Interviewer: The target is an AlpA family transcriptional regulator from Thermoanaerobacteraceae.

Target sequence: MISILNELKYRYNLSEQELAQKIGISRSQLYRIKKKGKISKKFIIGIKNAFPEVSIDKLIESLNQQEEHSKIS

Starting minibinder: SEMERAIDEAINVLADVVGSGLRLSRRLRRRTRRILRRMARFAPQLNPFVRSLVRFLARVLRRSEREAAAAQ

Predicted structure:
Amino acid sequence: MISILNELKYRYNLSEQELAQKIGISRSQLYRIKKKGKISKKFIIGIKNAFPEVSIDKLIESLNQQEEHSKIS
Amino acid sequence: SEMERAIDEAINVLADVVGSGLRLSRRLRRRTRRILRRMARFAPQLNPFVRSLVRFLARVLRRSEREAAAAQ
């Protein structure tokens, strides 16, 4: 399953820096979310404002897959 | 506004729910139920993202309540 963050980068032709900027978080914060799956209020607000078409179900599904990362194989 | 404050609290609850690994304590279940009740008043005014947030919390709450009942 492709993560929602990668889908947004592809859909809007964004770099990691541009994605973080649109959400309103630092690159370090974005990296941490992608690696650990922990989201913050700032991240949620940023998605709400910049990408209102995103479904929370799809976003959380992506994070849960990362949490289960070794079980796909 | 009241709606903005409710959305803000709903976002706080979502962050806590995700942080818990979607396994809600009794306290977090109560917070979730309370905010869902508040958000119902604003339903027609909510953008699609916030509506999906509300739906997600309702689904997680219902699942958590089923699991708690089954464990008794």

Everything said here about structures and binding comes from computational prediction, not measurement.

The first variant is D8P+I11T+L22Y. How does it compare with the starting design, our reference?

Designer: Predicted affinity falls, and the binder has no reliable placement. In the reference's first helix, D8 forms a salt bridge with target K41, while I11 rests against target K41, I44, I45 and K48. Proline removes the charge and may distort the helix, and threonine offers less hydrophobic surface. Loop residue L22 only grazes target N64.

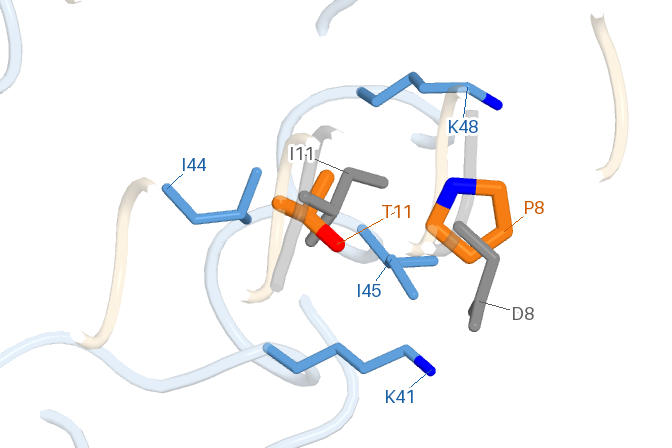
I11T and D8P near target K41, I44, I45 and K48, with old side chains gray, new ones orange and target residues blue. In every panel, a dashed line is a polar contact in that particular model; only those that persist from model to model count as bonds in the text.

Interviewer: What about V18I+F49K+S52A?

Designer: It is predicted to destabilize the complex severely, leaving the new contacts uncertain. F49, in the binder's third helix, lies against target I44, I47, K48, P52, V54 and I56, a largely hydrophobic patch that probably suits lysine poorly. Binder S52 hydrogen-bonds to the backbone of target I56, which alanine's side chain cannot do. Isoleucine also adds bulk where V18 meets target I39 and I60.

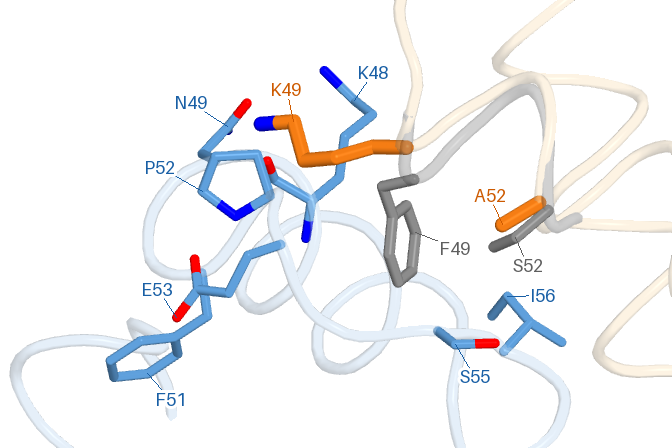
F49K and S52A, overlaid on the reference pose, near target K48, P52, S55 and I56.

Interviewer: And V18I+L22M+F49M?

Designer: Predicted affinity drops sharply, with no dependable binding arrangement. All the new side chains are hydrophobic, so keeping that character is not enough. Shape may matter, since flexible methionine replaces the flat ring at binder position 49, but the replacements cannot be judged separately.

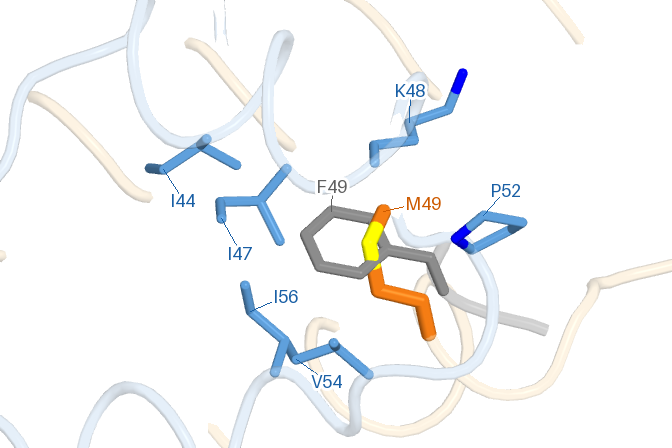
F49M beside target I44, I47, K48, P52, V54 and I56.

Interviewer: Next is D8E+F49K+R59K.

Designer: This variant is predicted to destabilize the complex, and its position is uncertain. Binder D8 and R59 pair with target K41 and D57, respectively. Their replacements keep the charges but alter the geometry, while lysine again faces the hydrophobic patch, the likelier problem.

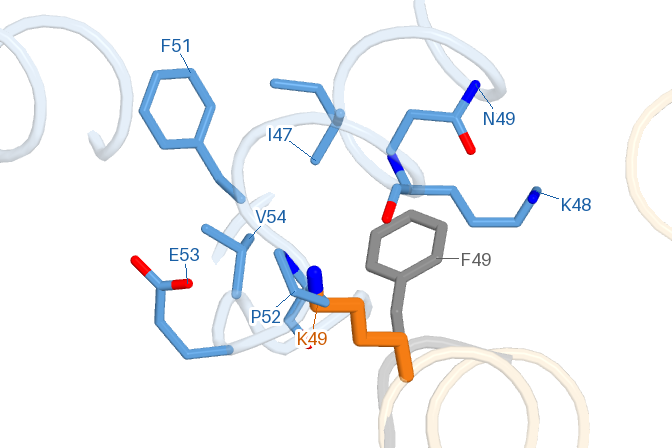
F49K, overlaid on the reference pose, near target I47, K48, P52 and V54.

Interviewer: How does D8N+L22R+F49A fare?

Designer: Predicted affinity falls, and no trustworthy pose emerges. Asparagine cannot keep the salt bridge to target K41, and alanine would leave much of F49's patch uncovered. What arginine does in the binder's loop is unclear.

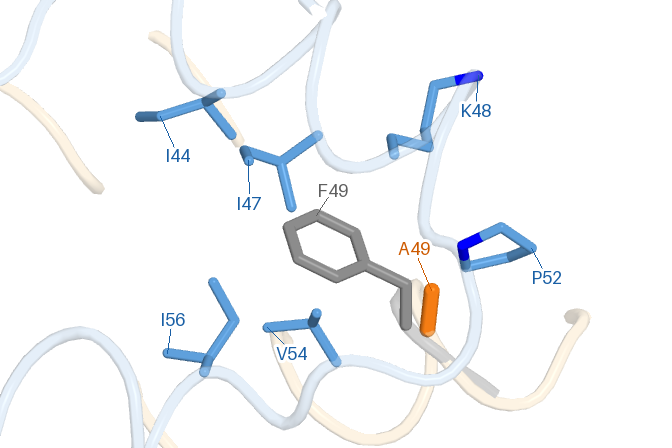
F49A, overlaid on the reference pose, near target I44, I47, P52 and I56.

Interviewer: What happens with F49V+L53W?

Designer: The predicted loss of affinity is large. Binder L53 only brushes target I44 and I56, one helical turn from F49. Shrinking one side chain and enlarging its neighbor may spoil their joint fit, though no pose is firm enough to show it.

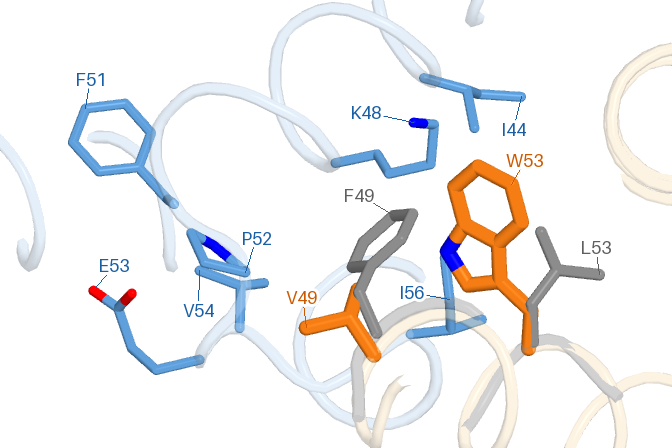
F49V and L53W, overlaid on the reference pose, near target I44, V54 and I56.

Interviewer: And A15V+F49I?

Designer: The pair is predicted to destabilize the complex strongly, and the binder's placement is unresolved. A15, in the first helix, lightly touches target I39, K41 and I44. Valine adds bulk there while isoleucine removes the ring from position 49, which may change how both helices sit.

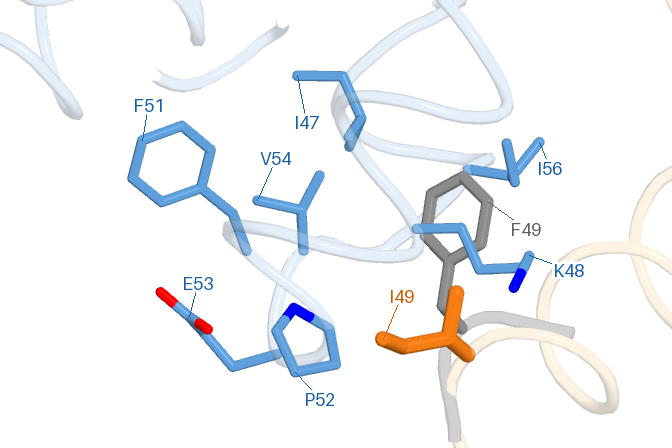
F49I, overlaid on the reference pose, near target I47, P52, V54 and I56.

Interviewer: What does I11M+R59D do?

Designer: Predicted affinity goes down, without a reliable pose. Aspartate turns the binder's partner for target D57 into a like charge, which should repel it. Methionine may also fit less snugly than I11 against target I44 and I45.

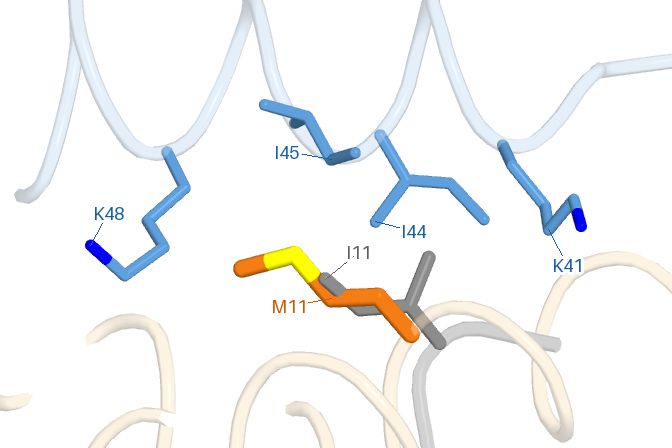
I11M beside target K41, I44, I45 and K48.

Interviewer: Next, F49M+F56Y.

Designer: It is predicted to destabilize the complex, and the new contacts are uncertain. Binder F56 lies against target I56, D57 and I60, where tyrosine's hydroxyl might be buried without a partner. The loss of the F49 ring is just as plausible a cause.

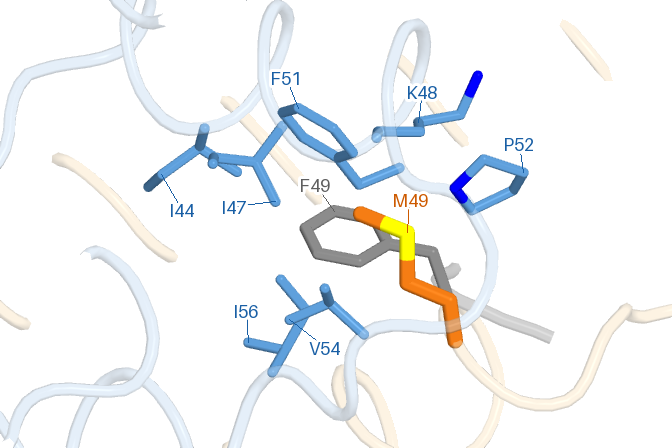
F49M near target I44, I47, F51 and I56.

Interviewer: What about D8W+N47E?

Designer: Predicted affinity falls steeply, and the binder finds no convincing position. Tryptophan replaces the acidic partner of target K41 with a bulky, neutral ring. Binder N47 is a loop residue that just reaches target K48, where an acid seems reasonable, so I suspect D8W more.

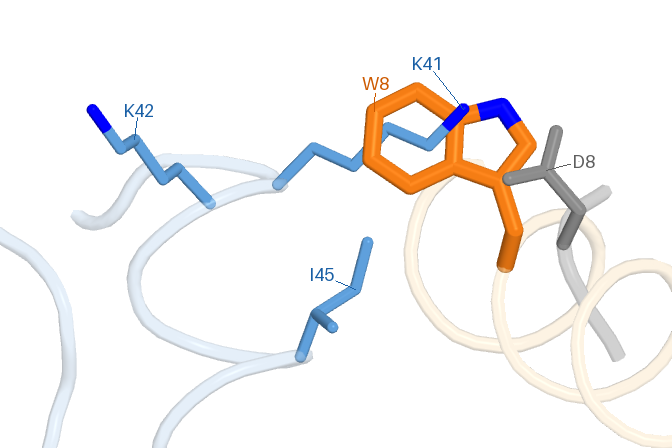
D8W, overlaid on the reference pose, near target K41, K42 and I45.

Interviewer: And D8E+V18R?

Designer: Together they are predicted to destabilize the complex greatly. No pose can be trusted, but binder V18 normally nestles against target I39 and I60, an unlikely home for a long, charged arginine. The longer acid at position 8 could contribute too.

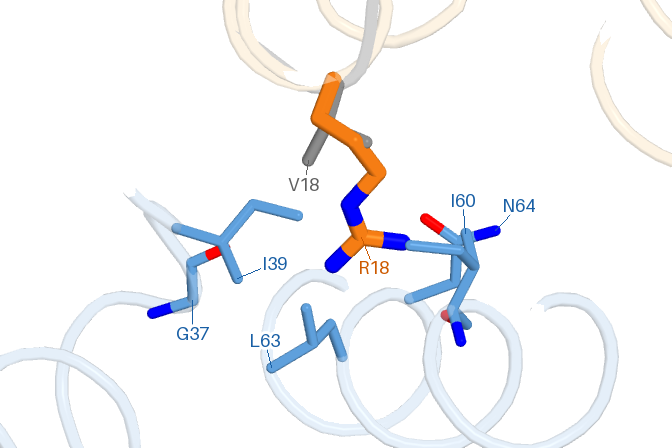
V18R, overlaid on the reference pose, near target I39, I60 and L63.

Interviewer: How about N12D+G19E?

Designer: Predicted affinity is essentially unchanged, so the reference stays. In the first helix, D12 keeps asparagine's contact with target K41 and adds a salt bridge. E19 grazes target K38, where glycine has no steady contact. Exposed charge pairs often yield little because they compete with water.

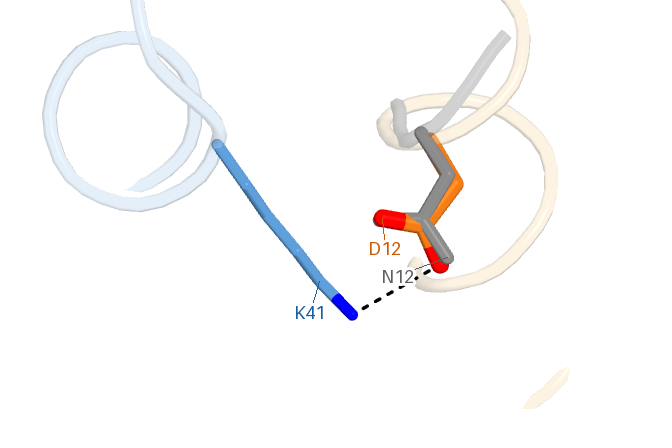
N12D beside target K41.

Interviewer: Next comes D8Q+V18Y+F49L.

Designer: There is a large fall in predicted affinity, with no settled pose. Glutamine gives up the charge facing target K41, tyrosine may crowd target I39 and I60, and leucine reshapes the contact with the hydrophobic patch. Any of these could be responsible.

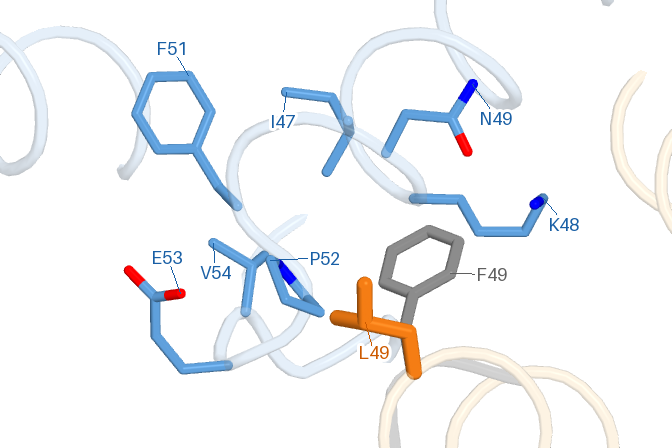
F49L, overlaid on the reference pose, near target I47, K48, P52 and V54.

Interviewer: And I7L+D8L+A15K?

Designer: This is predicted to destabilize the complex badly, and its geometry is uncertain. Leucine at binder position 7 changes the shape meeting target K48. D8L removes the salt bridge to target K41, and A15K puts a positive charge near that same lysine, probably an unfavorable combination.

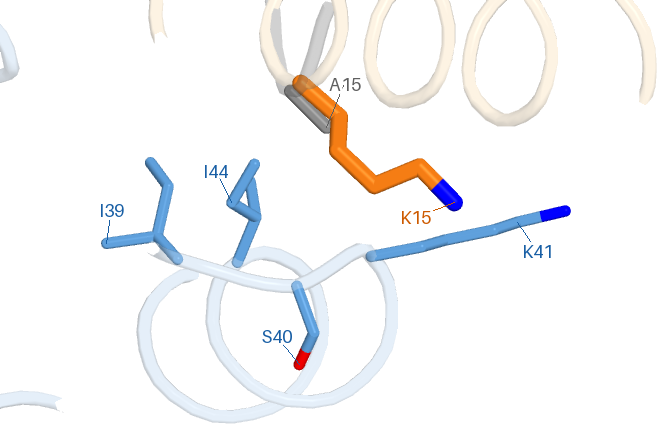
A15K, overlaid on the reference pose, near target I39, S40, K41 and I44.

Interviewer: What about A15V+G19N+F49I?

Designer: Predicted affinity rises greatly, and this becomes the reference. Binder V15 sits against target I39, S40 and K41, a firmer contact than alanine's. Unlike glycine, N19 engages the target's loop: it rests on K38, hydrogen-bonds to it through backbone, and also bonds to the backbone of I39. Binder I49 keeps most of the patch but loses target I44 and the backbone bond to P52, and binder F56 loses target I56.

Since A15V+F49I alone is predicted to be strongly destabilizing, G19N makes the difference in this setting, probably by anchoring the binder to that loop.

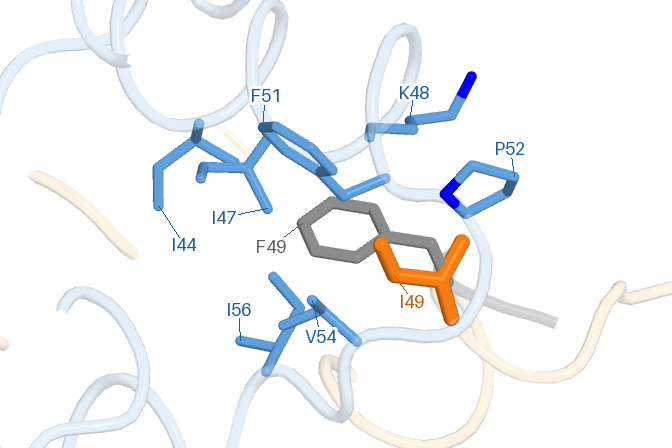
F49I beside target I44, I47, K48, P52, V54 and I56.

Interviewer: On that reference, what does V50E+V60A do?

Designer: It is predicted to stabilize the complex, and both replacements carry forward. In the third helix, E50 keeps valine's contact with target K48 and adds a salt bridge. Binder R55 also gains a hydrogen bond to target S55. Binder position 60 has no steady target contact before or after, so any effect from it is probably indirect.

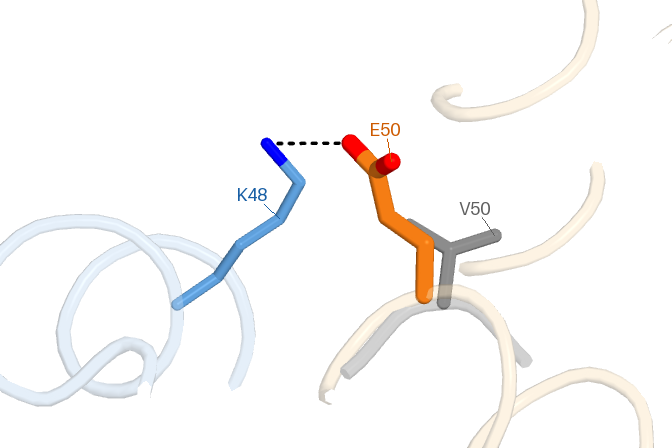
V50E beside target K48.

Interviewer: And E50V+L53M?

Designer: Predicted affinity holds about level, and the reference is kept. Binder V50 still touches target K48 without the salt bridge, and M53 meets target I56 as leucine does. Either the bridge is worth little or methionine makes up for it, so the previous gain cannot simply be assigned to E50.

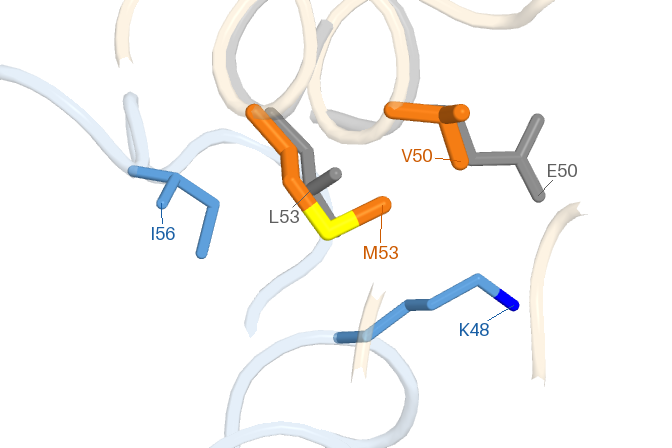
E50V and L53M beside target K48 and I56.

Interviewer: What happens with N12D+L22G+N47E?

Designer: Predicted affinity rises, making this the new reference. Binder D12 turns a hydrogen bond with target K41 into a salt bridge. In the binder's loops, E47 now brushes target K48, and position 22 stays clear of the target. Extra negative charge near those lysines may help, but N12D+G19E makes no predicted difference on the starting design, so D12 cannot take sole credit.

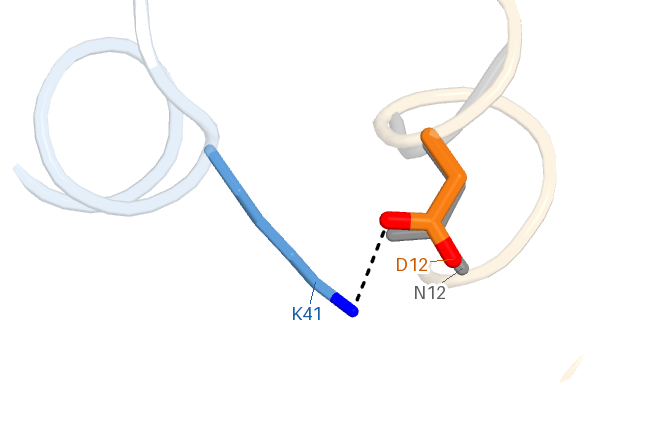
N12D next to target K41.

Interviewer: And V15A+L53V?

Designer: The pair is predicted to destabilize the complex, so the reference stands. Alanine only skims target I39, S40 and K41, where binder V15 sits firmly. Binder V53 still meets target I56, and I11 gains contact with target I45. Looser packing at position 15 is a plausible cause, though L53V may share the blame.

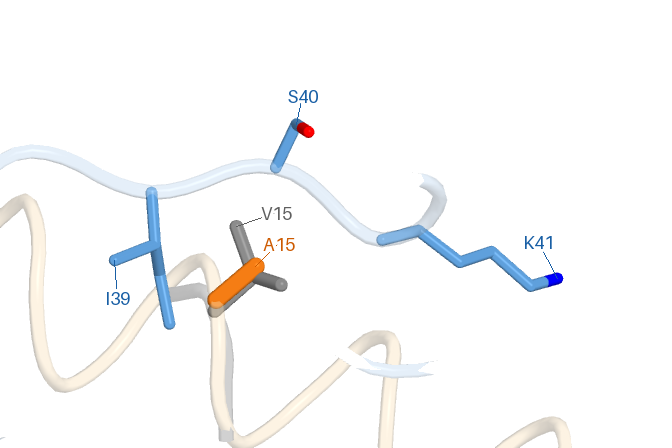
V15A beside target I39, S40 and K41.

Interviewer: Which design is best overall?

Designer: The one carrying N12D+A15V+G19N+L22G+N47E+F49I+V50E+V60A. Its predicted affinity is far above the start's, and its interface is modelled with confidence.

Final sequence: SEMERAIDEAIDVLVDVVNSGGRLSRRLRRRTRRILRRMARFAPQLEPIERSLVRFLARALRRSEREAAAAQ

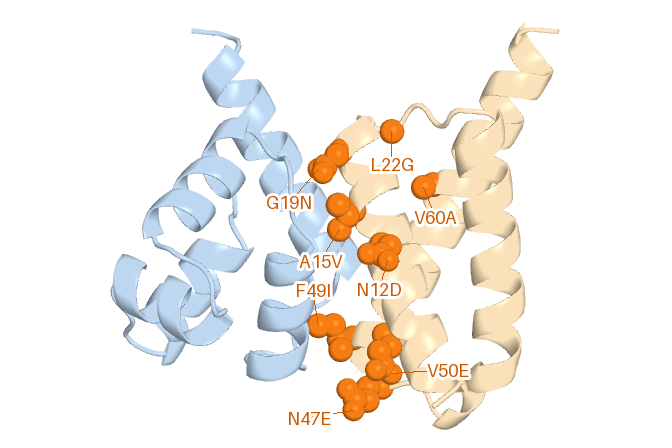
The whole final complex, with the target pale blue, the binder pale orange and side chains that differ from the start as orange spheres.

Interviewer: What does this target want from a binder?

Designer: The predictions favor hydrophobic side chains along the binder's first and third helices. I11, L14, V15 and V18 cover the surface around target I39, I44 and I60, while I49, L53 and F56 cover target I47, P52, V54, I56 and I60. Small polar residues bond to the target's backbone: N19 at I39 and S52 at I56. The asparagine has the clearest support, at least alongside V15 and I49.

Around that core, the predictions favor complementary charges: binder D8 and D12 for target K41, E50 for target K48, and R55 and R59 for target D57. An added salt bridge does not guarantee a predicted gain, however.

They disfavor variants that put charged or bulky residues at binder position 18, lysine at 15 or 49, or an acid at 59, and those that give up D8 or replace F49 without N19 present. These replacements all come in combinations, so each warning is an inference.